The target was a pyridoxamine 5'-phosphate oxidase-related FMN-binding protein from Methylomonas.

Target sequence: MDDSELHNLQNACDELIRRQNSLLIASRSVDGAVAISYAPYFRDETGFYIFISELARHTQNLLAQPQASILFIEPEATASNPFARQRLTFDCVVREISKSHEDYAQKLDAMALKFGEIVDVLRTLPDFHLLVLQPQTGQFVAGFGKAFSVDSLGRLQ

Starting minibinder sequence: EPLTKEQKARLKELMKNPIFRKFLKAMRPVKSSMPGVNTSLEDPRFGKTMLKNFDAYMEWKNSQ

Backbone model:
Amino acid sequence: MDDSELHNLQNACDELIRRQNSLLIASRSVDGAVAISYAPYFRDETGFYIFISELARHTQNLLAQPQASILFIEPEATASNPFARQRLTFDCVVREISKSHEDYAQKLDAMALKFGEIVDVLRTLPDFHLLVLQPQTGQFVAGFGKAFSVDSLGRLQ
Amino acid sequence: EPLTKEQKARLKELMKNPIFRKFLKAMRPVKSSMPGVNTSLEDPRFGKTMLKNFDAYMEWKNSQ
């Protein structure tokens, strides 16, 4: 693969993340039950930040079992071939950012810039937890026969 | 862990409060986007959470 092809593939991978304001989450309860969900996110070099309520099963799962798989996938509406949708997965470890941590306010400020005033309301509520999903390994699939490993920063390997 | 008579009565009174209705209107879409969340005020988990959420929201709003 030449540098031009790699550049184009890296751009496609980056664009798949950038175009989506939410991510899909696979989580697991302490008794092994699986759950699928989604959340709006903010991203930086550390990972993907989500701000989710204790009411939700995925919050209970991720606090007790801090592993997740996340998915970004090409929308069906724009996919030319449903068997070959562009997609990106990461296997993540999960960490809660406590309200006392200096990053808490900083990351929620960034989320509020992205999503607006709703974040300012949600951050007043006692049932919300700020979690960071820290990628360990990932895979980008560009189409049939084109699968690439990605590192924790989403760089094609 | 059903809602108590006091909690039900309080929620019924809050539905007459325009500030609470606006708050609830904003919160339902956010909470319903999460898996397994029932957003009926009669649901004990949701009902109890809305009481706590509104108290915290009003405390914050009044401190601004």

All structures and outcomes here were computed, and none was confirmed by experiment.

## Step 1: Val30Phe, Asn53Leu, Trp60Gly

The predicted consequence of these binder mutations was greatly weakened binding. Val30 had packed against target Ile118 and Leu122, Asn53 had hydrogen-bonded to target Asp127, and Trp60 had rested on target Thr124. The variant could not be placed reliably, and no single mutation could be blamed.

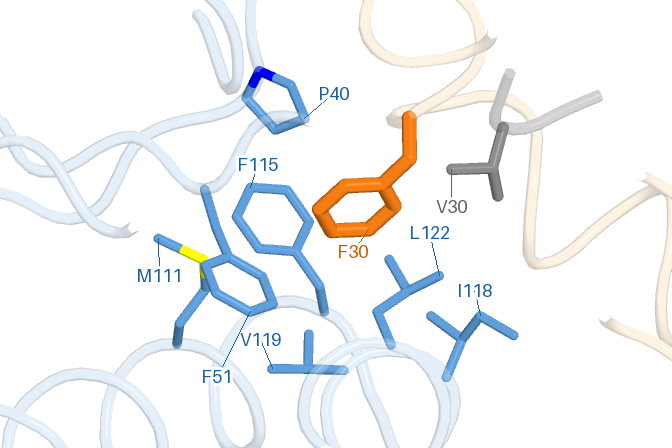
Val30Phe near target Ile118 and Leu122, with the old side chain gray, the new one orange and target residues blue. Only one of the repeated predictions is pictured each time, with dashes for its possible hydrogen bonds; the text goes by what most predictions agree on, which may be fewer bonds.

## Step 2: Phe23Ala, Pro35Ala, Arg45Tyr

All told, this variant was predicted to bind far more weakly. Phe23 had contacted target Leu125, Pro35 had lain against target Ser37 and His58, and Arg45 had hydrogen-bonded to the target backbone at Glu54 and Leu55. With all three replaced, no dependable complex emerged.

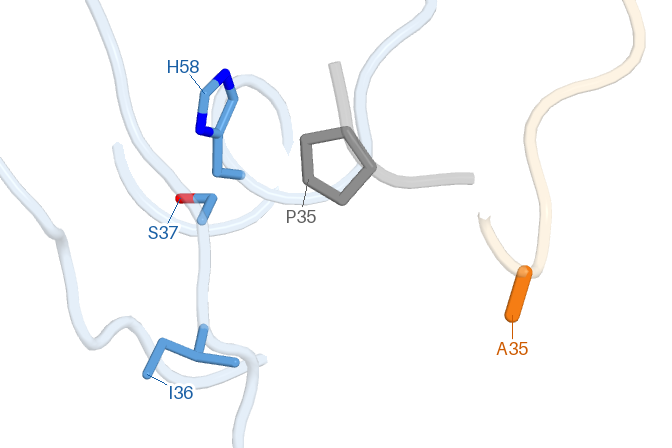
Pro35Ala, overlaid on the earlier pose, near target Ser37 and His58.

## Step 3: Lys52Asn

Modelled binding held steady against the baseline, still the starting design. Lysine and asparagine at this helix 3 position both only grazed target Pro126, so the charge apparently mattered little. Lys52 stayed.

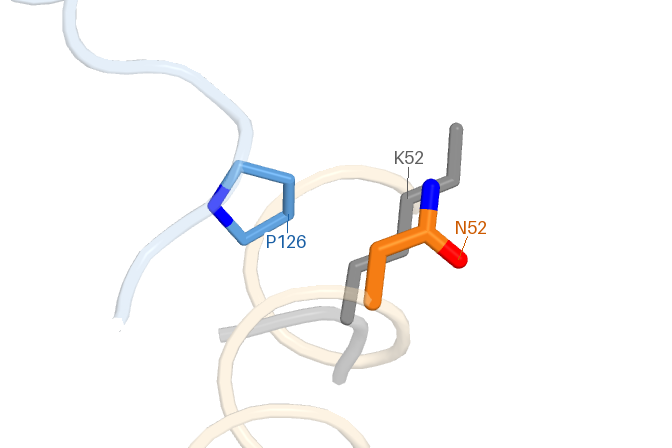
Lys52Asn beside target Pro126.

## Step 4: Lys31Glu

Relative to the baseline, predicted binding improved, and Lys31Glu was carried forward. In helix 2, Lys31 had formed a salt bridge with target Asp127 and packed against target Leu55 and Phe128, whereas Glu31 made no lasting contact. Binder Phe46 picked up target Leu55, while binder Met34 let go of target Ile52 and Phe128. These contacts did not readily explain the gain, a reminder that a modelled salt bridge need not be an asset.

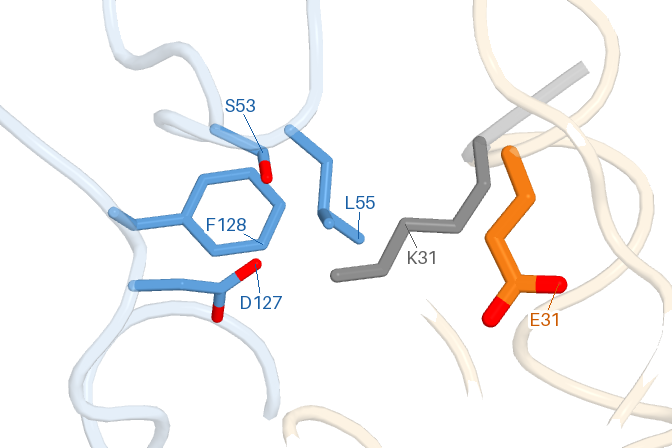
Lys31Glu near target Leu55, Asp127 and Phe128.

## Step 5: Met34Gly, Pro35Asp, Ser63Lys

Benchmarked against the baseline, this variant ranked far higher for predicted binding, and all three mutations were kept. In the binder's loop, Met34 had packed on target Ser53 and Ala56, while Gly34 only skimmed the surface. Asp35 gave up proline's packing on target Ala56 and His58 but retained the backbone hydrogen bond to target Arg57. Position 63 had no stable contact either way.

Binder Glu31 now hydrogen-bonded to target Ser53 and packed on Phe128, despite lying near the like-charged Asp127. A smaller, more flexible loop may have let it settle there, though no mutation was tested alone.

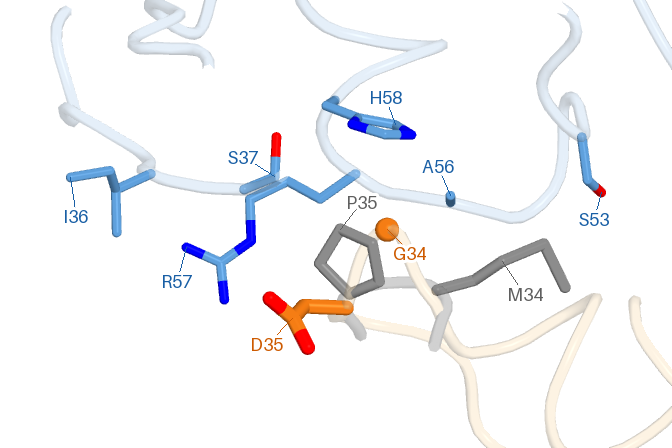
Pro35Asp and Met34Gly near target Ser53, Ala56, Arg57 and His58.

## Step 6: Thr49Ser

The mutation weakened predicted binding. Thr49, in helix 3, had packed on target Leu55 and Asp127; serine kept the former and hydrogen-bonded to the latter. However, binder Glu31 lost target Phe128, and binder Arg45 lost its bond to the target's Glu54 backbone. Threonine's methyl group may have helped hold this arrangement together.

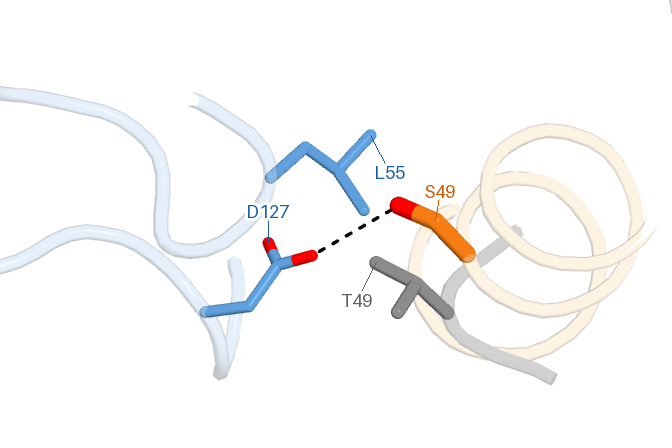
Thr49Ser beside target Leu55 and Asp127.

## Step 7: Glu31Asp, Asp35Glu, Asn53His

Overall, this variant was expected to bind much more weakly, and its placement was uncertain. Each mutation looked modest, but the original residues all made hydrogen bonds: Glu31 to target Ser53, Asp35 through its backbone to target Arg57, and Asn53 to target Asp127. This step could not separate their effects.

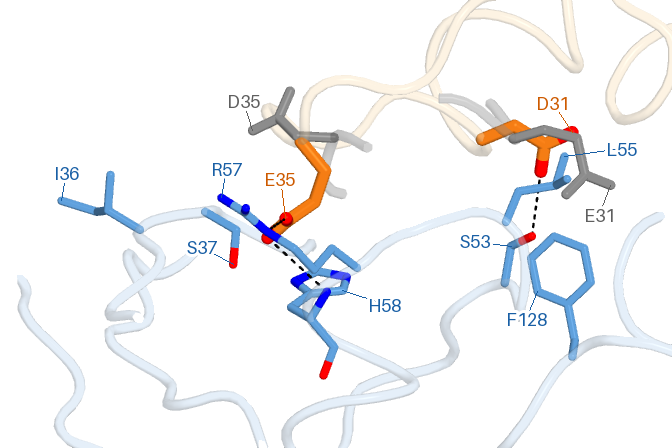
Asp35Glu and Glu31Asp near target Ser53, Arg57 and Phe128.

## Step 8: Phe23Ile

Modelled binding deteriorated sharply versus the baseline. Isoleucine still touched target Leu125 from helix 2, but contacts shifted around it: binder Met27 traded target Leu122 for Leu125, and the Glu31 and Arg45 contacts lost in step 6 disappeared again. The broad aromatic ring probably seated the helix in a way that a smaller, branched side chain could not.

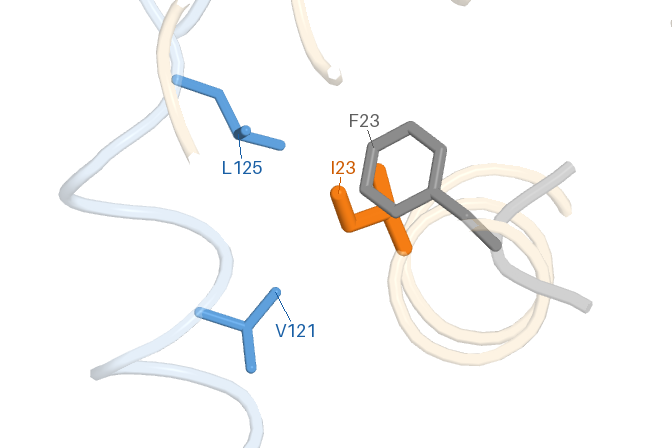
Phe23Ile near target Val121 and Leu125.

## Step 9: Gly34Tyr

Relative to the baseline, predicted binding fell steeply. Glycine had only brushed the target, whereas tyrosine packed against target Ala56 and His58. The added contact did not pay, perhaps because the loop needed glycine's small size or backbone freedom.

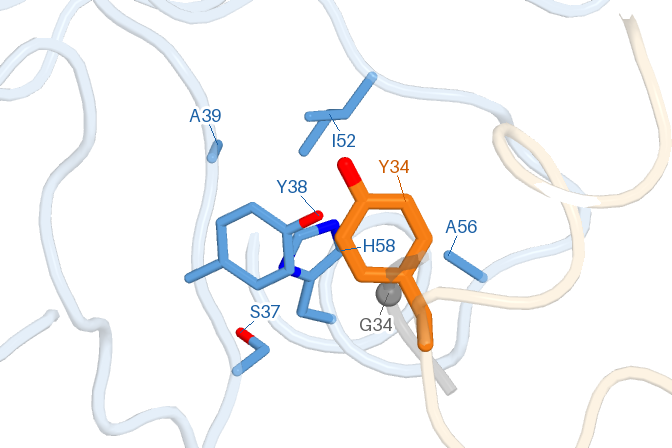
Gly34Tyr near target Ala56 and His58.

## Step 10: Arg45Phe

Against the baseline, this variant ranked far lower for predicted binding. Phenylalanine packed on target Glu54 and Leu55 from helix 3, but could not reproduce arginine's hydrogen bonds to their backbone. Exposed backbone carbonyls suit a hydrogen-bond donor, which likely explained why packing was a poor substitute.

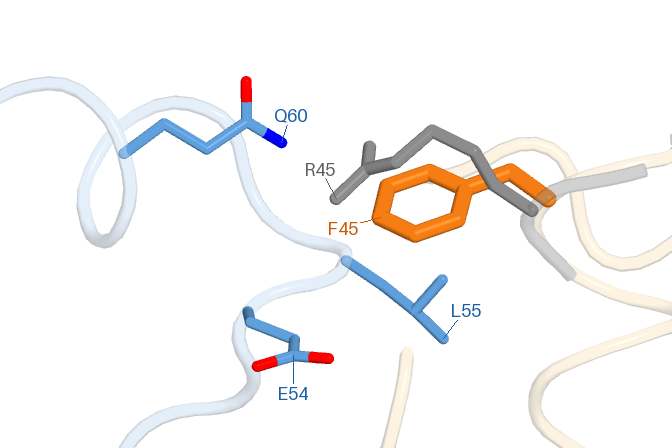
Arg45Phe beside target Glu54 and Leu55.

## Step 11: Asn53Met

The computed consequence was a large loss of binding, with no trustworthy pose. Asn53, in helix 3, had both packed on target Leu125 and hydrogen-bonded to target Asp127. Methionine offered no donor for that carboxylate, suggesting that this site needed polarity.

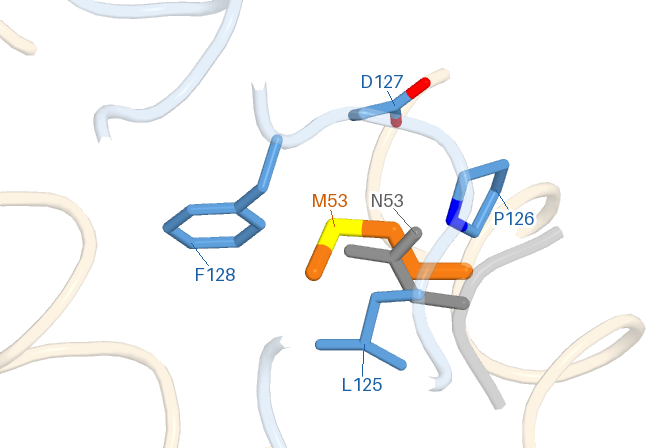
Asn53Met near target Leu125 and Asp127.

## Step 12: Glu31Asp

All told, this variant was predicted to bind far more weakly, and no reliable complex formed. Glu31 had reached target Ser53 and Phe128. Aspartate, one methylene shorter, may have held the same charge in a less tolerable spot near target Asp127. This mutation alone could have accounted for step 7.

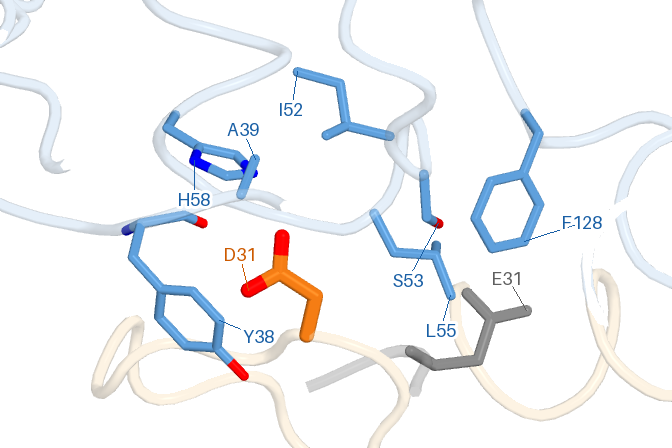
Glu31Asp, overlaid on the earlier pose, near target Ser53 and Phe128.

## Step 13: Asn53Tyr

Predicted binding declined versus the baseline. Tyrosine packed along the target from Leu125 to Phe128 and hydrogen-bonded to the Pro126 backbone, but gave up asparagine's bond to Asp127. Binder Glu31 also lost target Phe128, and binder Arg45 lost its bond to target Glu54. As with methionine, a compact amide paired with target Asp127 seemed preferable to a larger side chain.

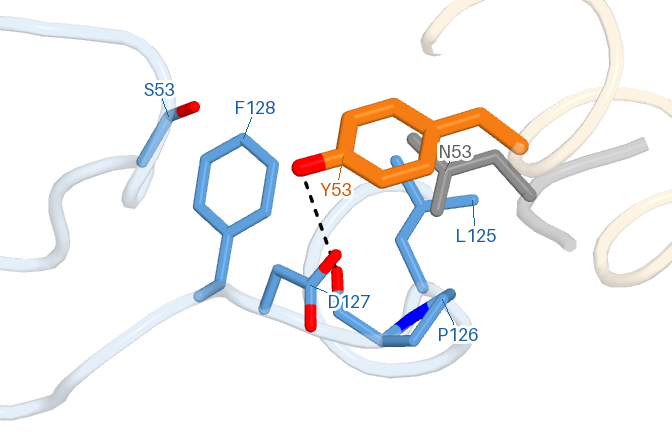
Asn53Tyr near target Leu125, Pro126, Asp127 and Phe128.

## Step 14: Met27Asp, Glu31Asp, Asp35Leu

Relative to the baseline, modelled binding dropped heavily, leaving no credible pose. Met27Asp put a charge where methionine had packed on hydrophobic target Leu122, and Asp35Leu altered the loop beside target Arg57. Because Glu31Asp had been so damaging alone, neither companion could be judged.

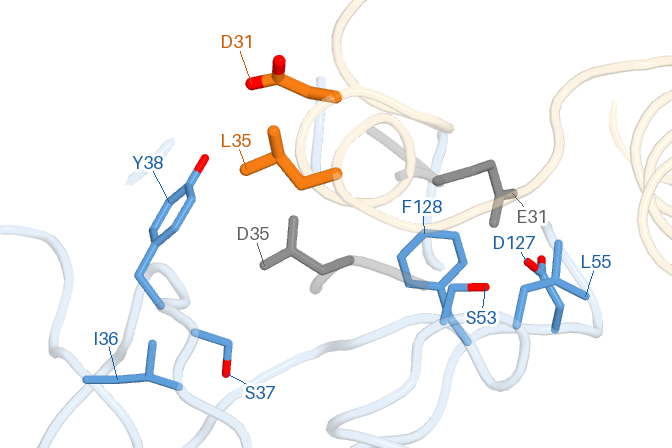
Glu31Asp and Asp35Leu, overlaid on the earlier pose, near target Ser37, Ser53 and Phe128.

## Step 15: Glu31Asn, Ser33Gln, Asp35Met

Benchmarked against the baseline, this variant ranked lower for predicted binding. Asn31 kept the hydrogen bond to target Ser53 but packed on Leu55 instead of Phe128. Gln33 added target Pro40 to serine's contact with Tyr38, and Met35 added target Ile36 and Ser37 while keeping the Arg57 backbone bond. The contacts did not explain the decline. Since asparagine reached target Ser53 here, shortness alone probably did not explain step 12.

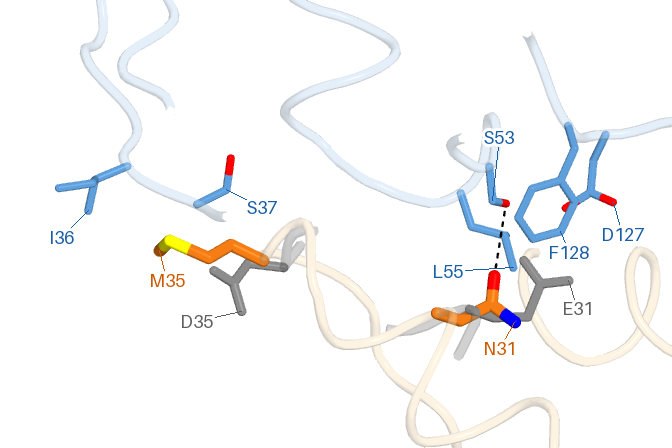
Glu31Asn and Asp35Met near target Ile36, Ser37, Ser53 and Leu55.

## Step 16: Val37His

This loop mutation greatly weakened predicted binding. Histidine packed on target Leu55 and Ala56 as valine had, but binder Asp35 lost its backbone hydrogen bond to target Arg57. The larger, more polar ring may have displaced the loop.

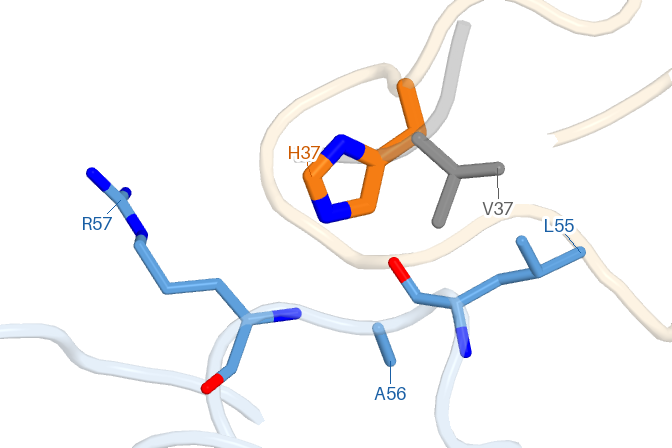
Val37His near target Leu55, Ala56 and Arg57.

## Step 17: Gly34Gln

Overall, this variant was expected to bind much more weakly. Glutamine packed on target Ala56, where glycine had made only glancing contact. With both a flexible polar side chain and an aromatic one faring poorly, this loop position appeared to favor having none.

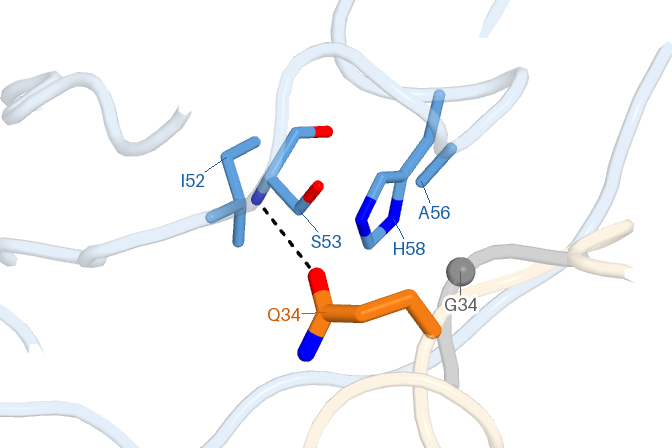
Gly34Gln near target Ala56 and His58.

## Step 18: Ser33Val, Phe46Tyr, Thr49Trp

Modelled binding deteriorated severely, and the binder had no well-defined position. Ser33 had touched target Tyr38, Phe46 had grazed target Leu55, and Thr49 had sat against target Leu55 and Asp127. Crowding by tryptophan was plausible but was not tested separately.

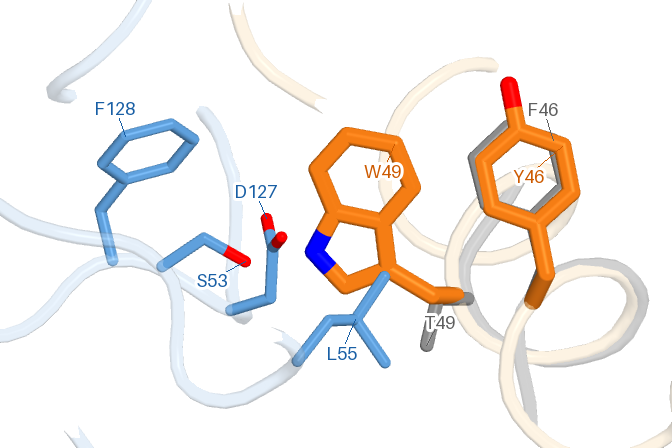
Thr49Trp and Phe46Tyr, overlaid on the earlier pose, near target Leu55 and Asp127.

## Step 19: Val30Ile

Relative to the baseline, predicted binding improved, and Val30Ile was kept. Valine had packed on target Leu122 and Phe128 from helix 2; isoleucine held both and also reached Ile118. Binder Met27 gained target Leu125 and Phe128. One extra carbon probably filled this hydrophobic patch more fully while preserving valine's branched shape.

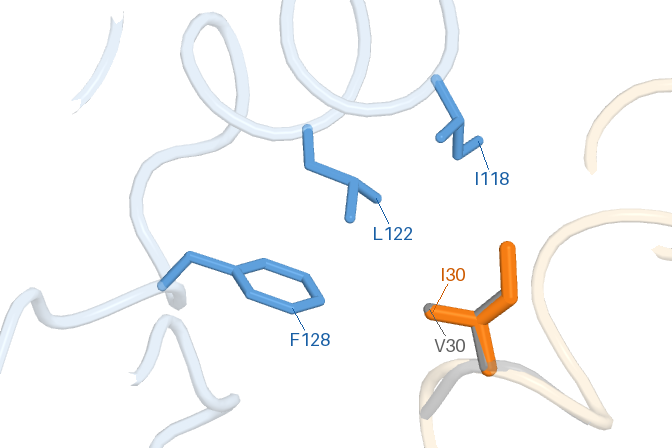
Val30Ile beside target Ile118, Leu122 and Phe128.

This was the best design, carrying Val30Ile, Lys31Glu, Met34Gly, Pro35Asp and Ser63Lys. Its predicted binding was far better than the starting design's, with a confidently modelled interface.

Final sequence: EPLTKEQKARLKELMKNPIFRKFLKAMRPIESSGDGVNTSLEDPRFGKTMLKNFDAYMEWKNKQ

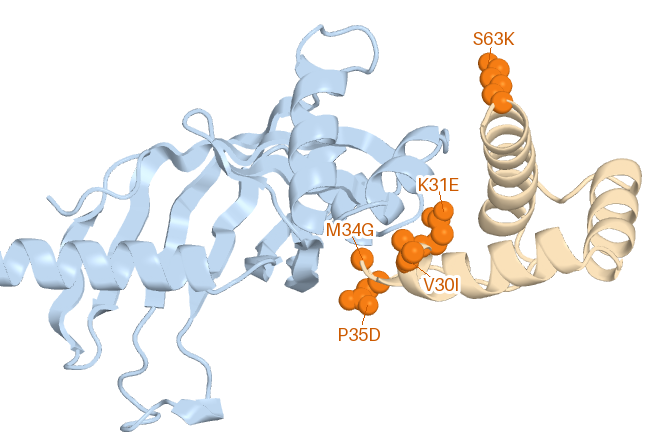
The final complex, with the target pale blue, the binder pale orange and side chains differing from the start as orange spheres.

Against the target's hydrophobic patch of Ile118, Leu122, Leu125 and Phe128, the predictions favored aromatic Phe23 and branched Ile30 on the binder, with Met27 packed between them. Binder Tyr57 and Trp60 covered target Val121 and Thr124, though neither was varied alone.

At the polar sites, they favored binder Glu31 for target Ser53, Arg45 as a donor to the target's Glu54 and Leu55 backbone, and Thr49 and Asn53 against target Asp127. In the binder's loop, they favored glycine at 34 and a small hydrophobic residue at 37, with the backbone of residue 35 bonded to target Arg57.

They disfavored added bulk at binder positions 34 and 37, aspartate at 31, smaller side chains at 23 and 49, and trading the hydrogen bonds of Arg45 or Asn53 for packing. Extra contacts often accompanied weaker predicted binding when they disturbed or replaced existing ones.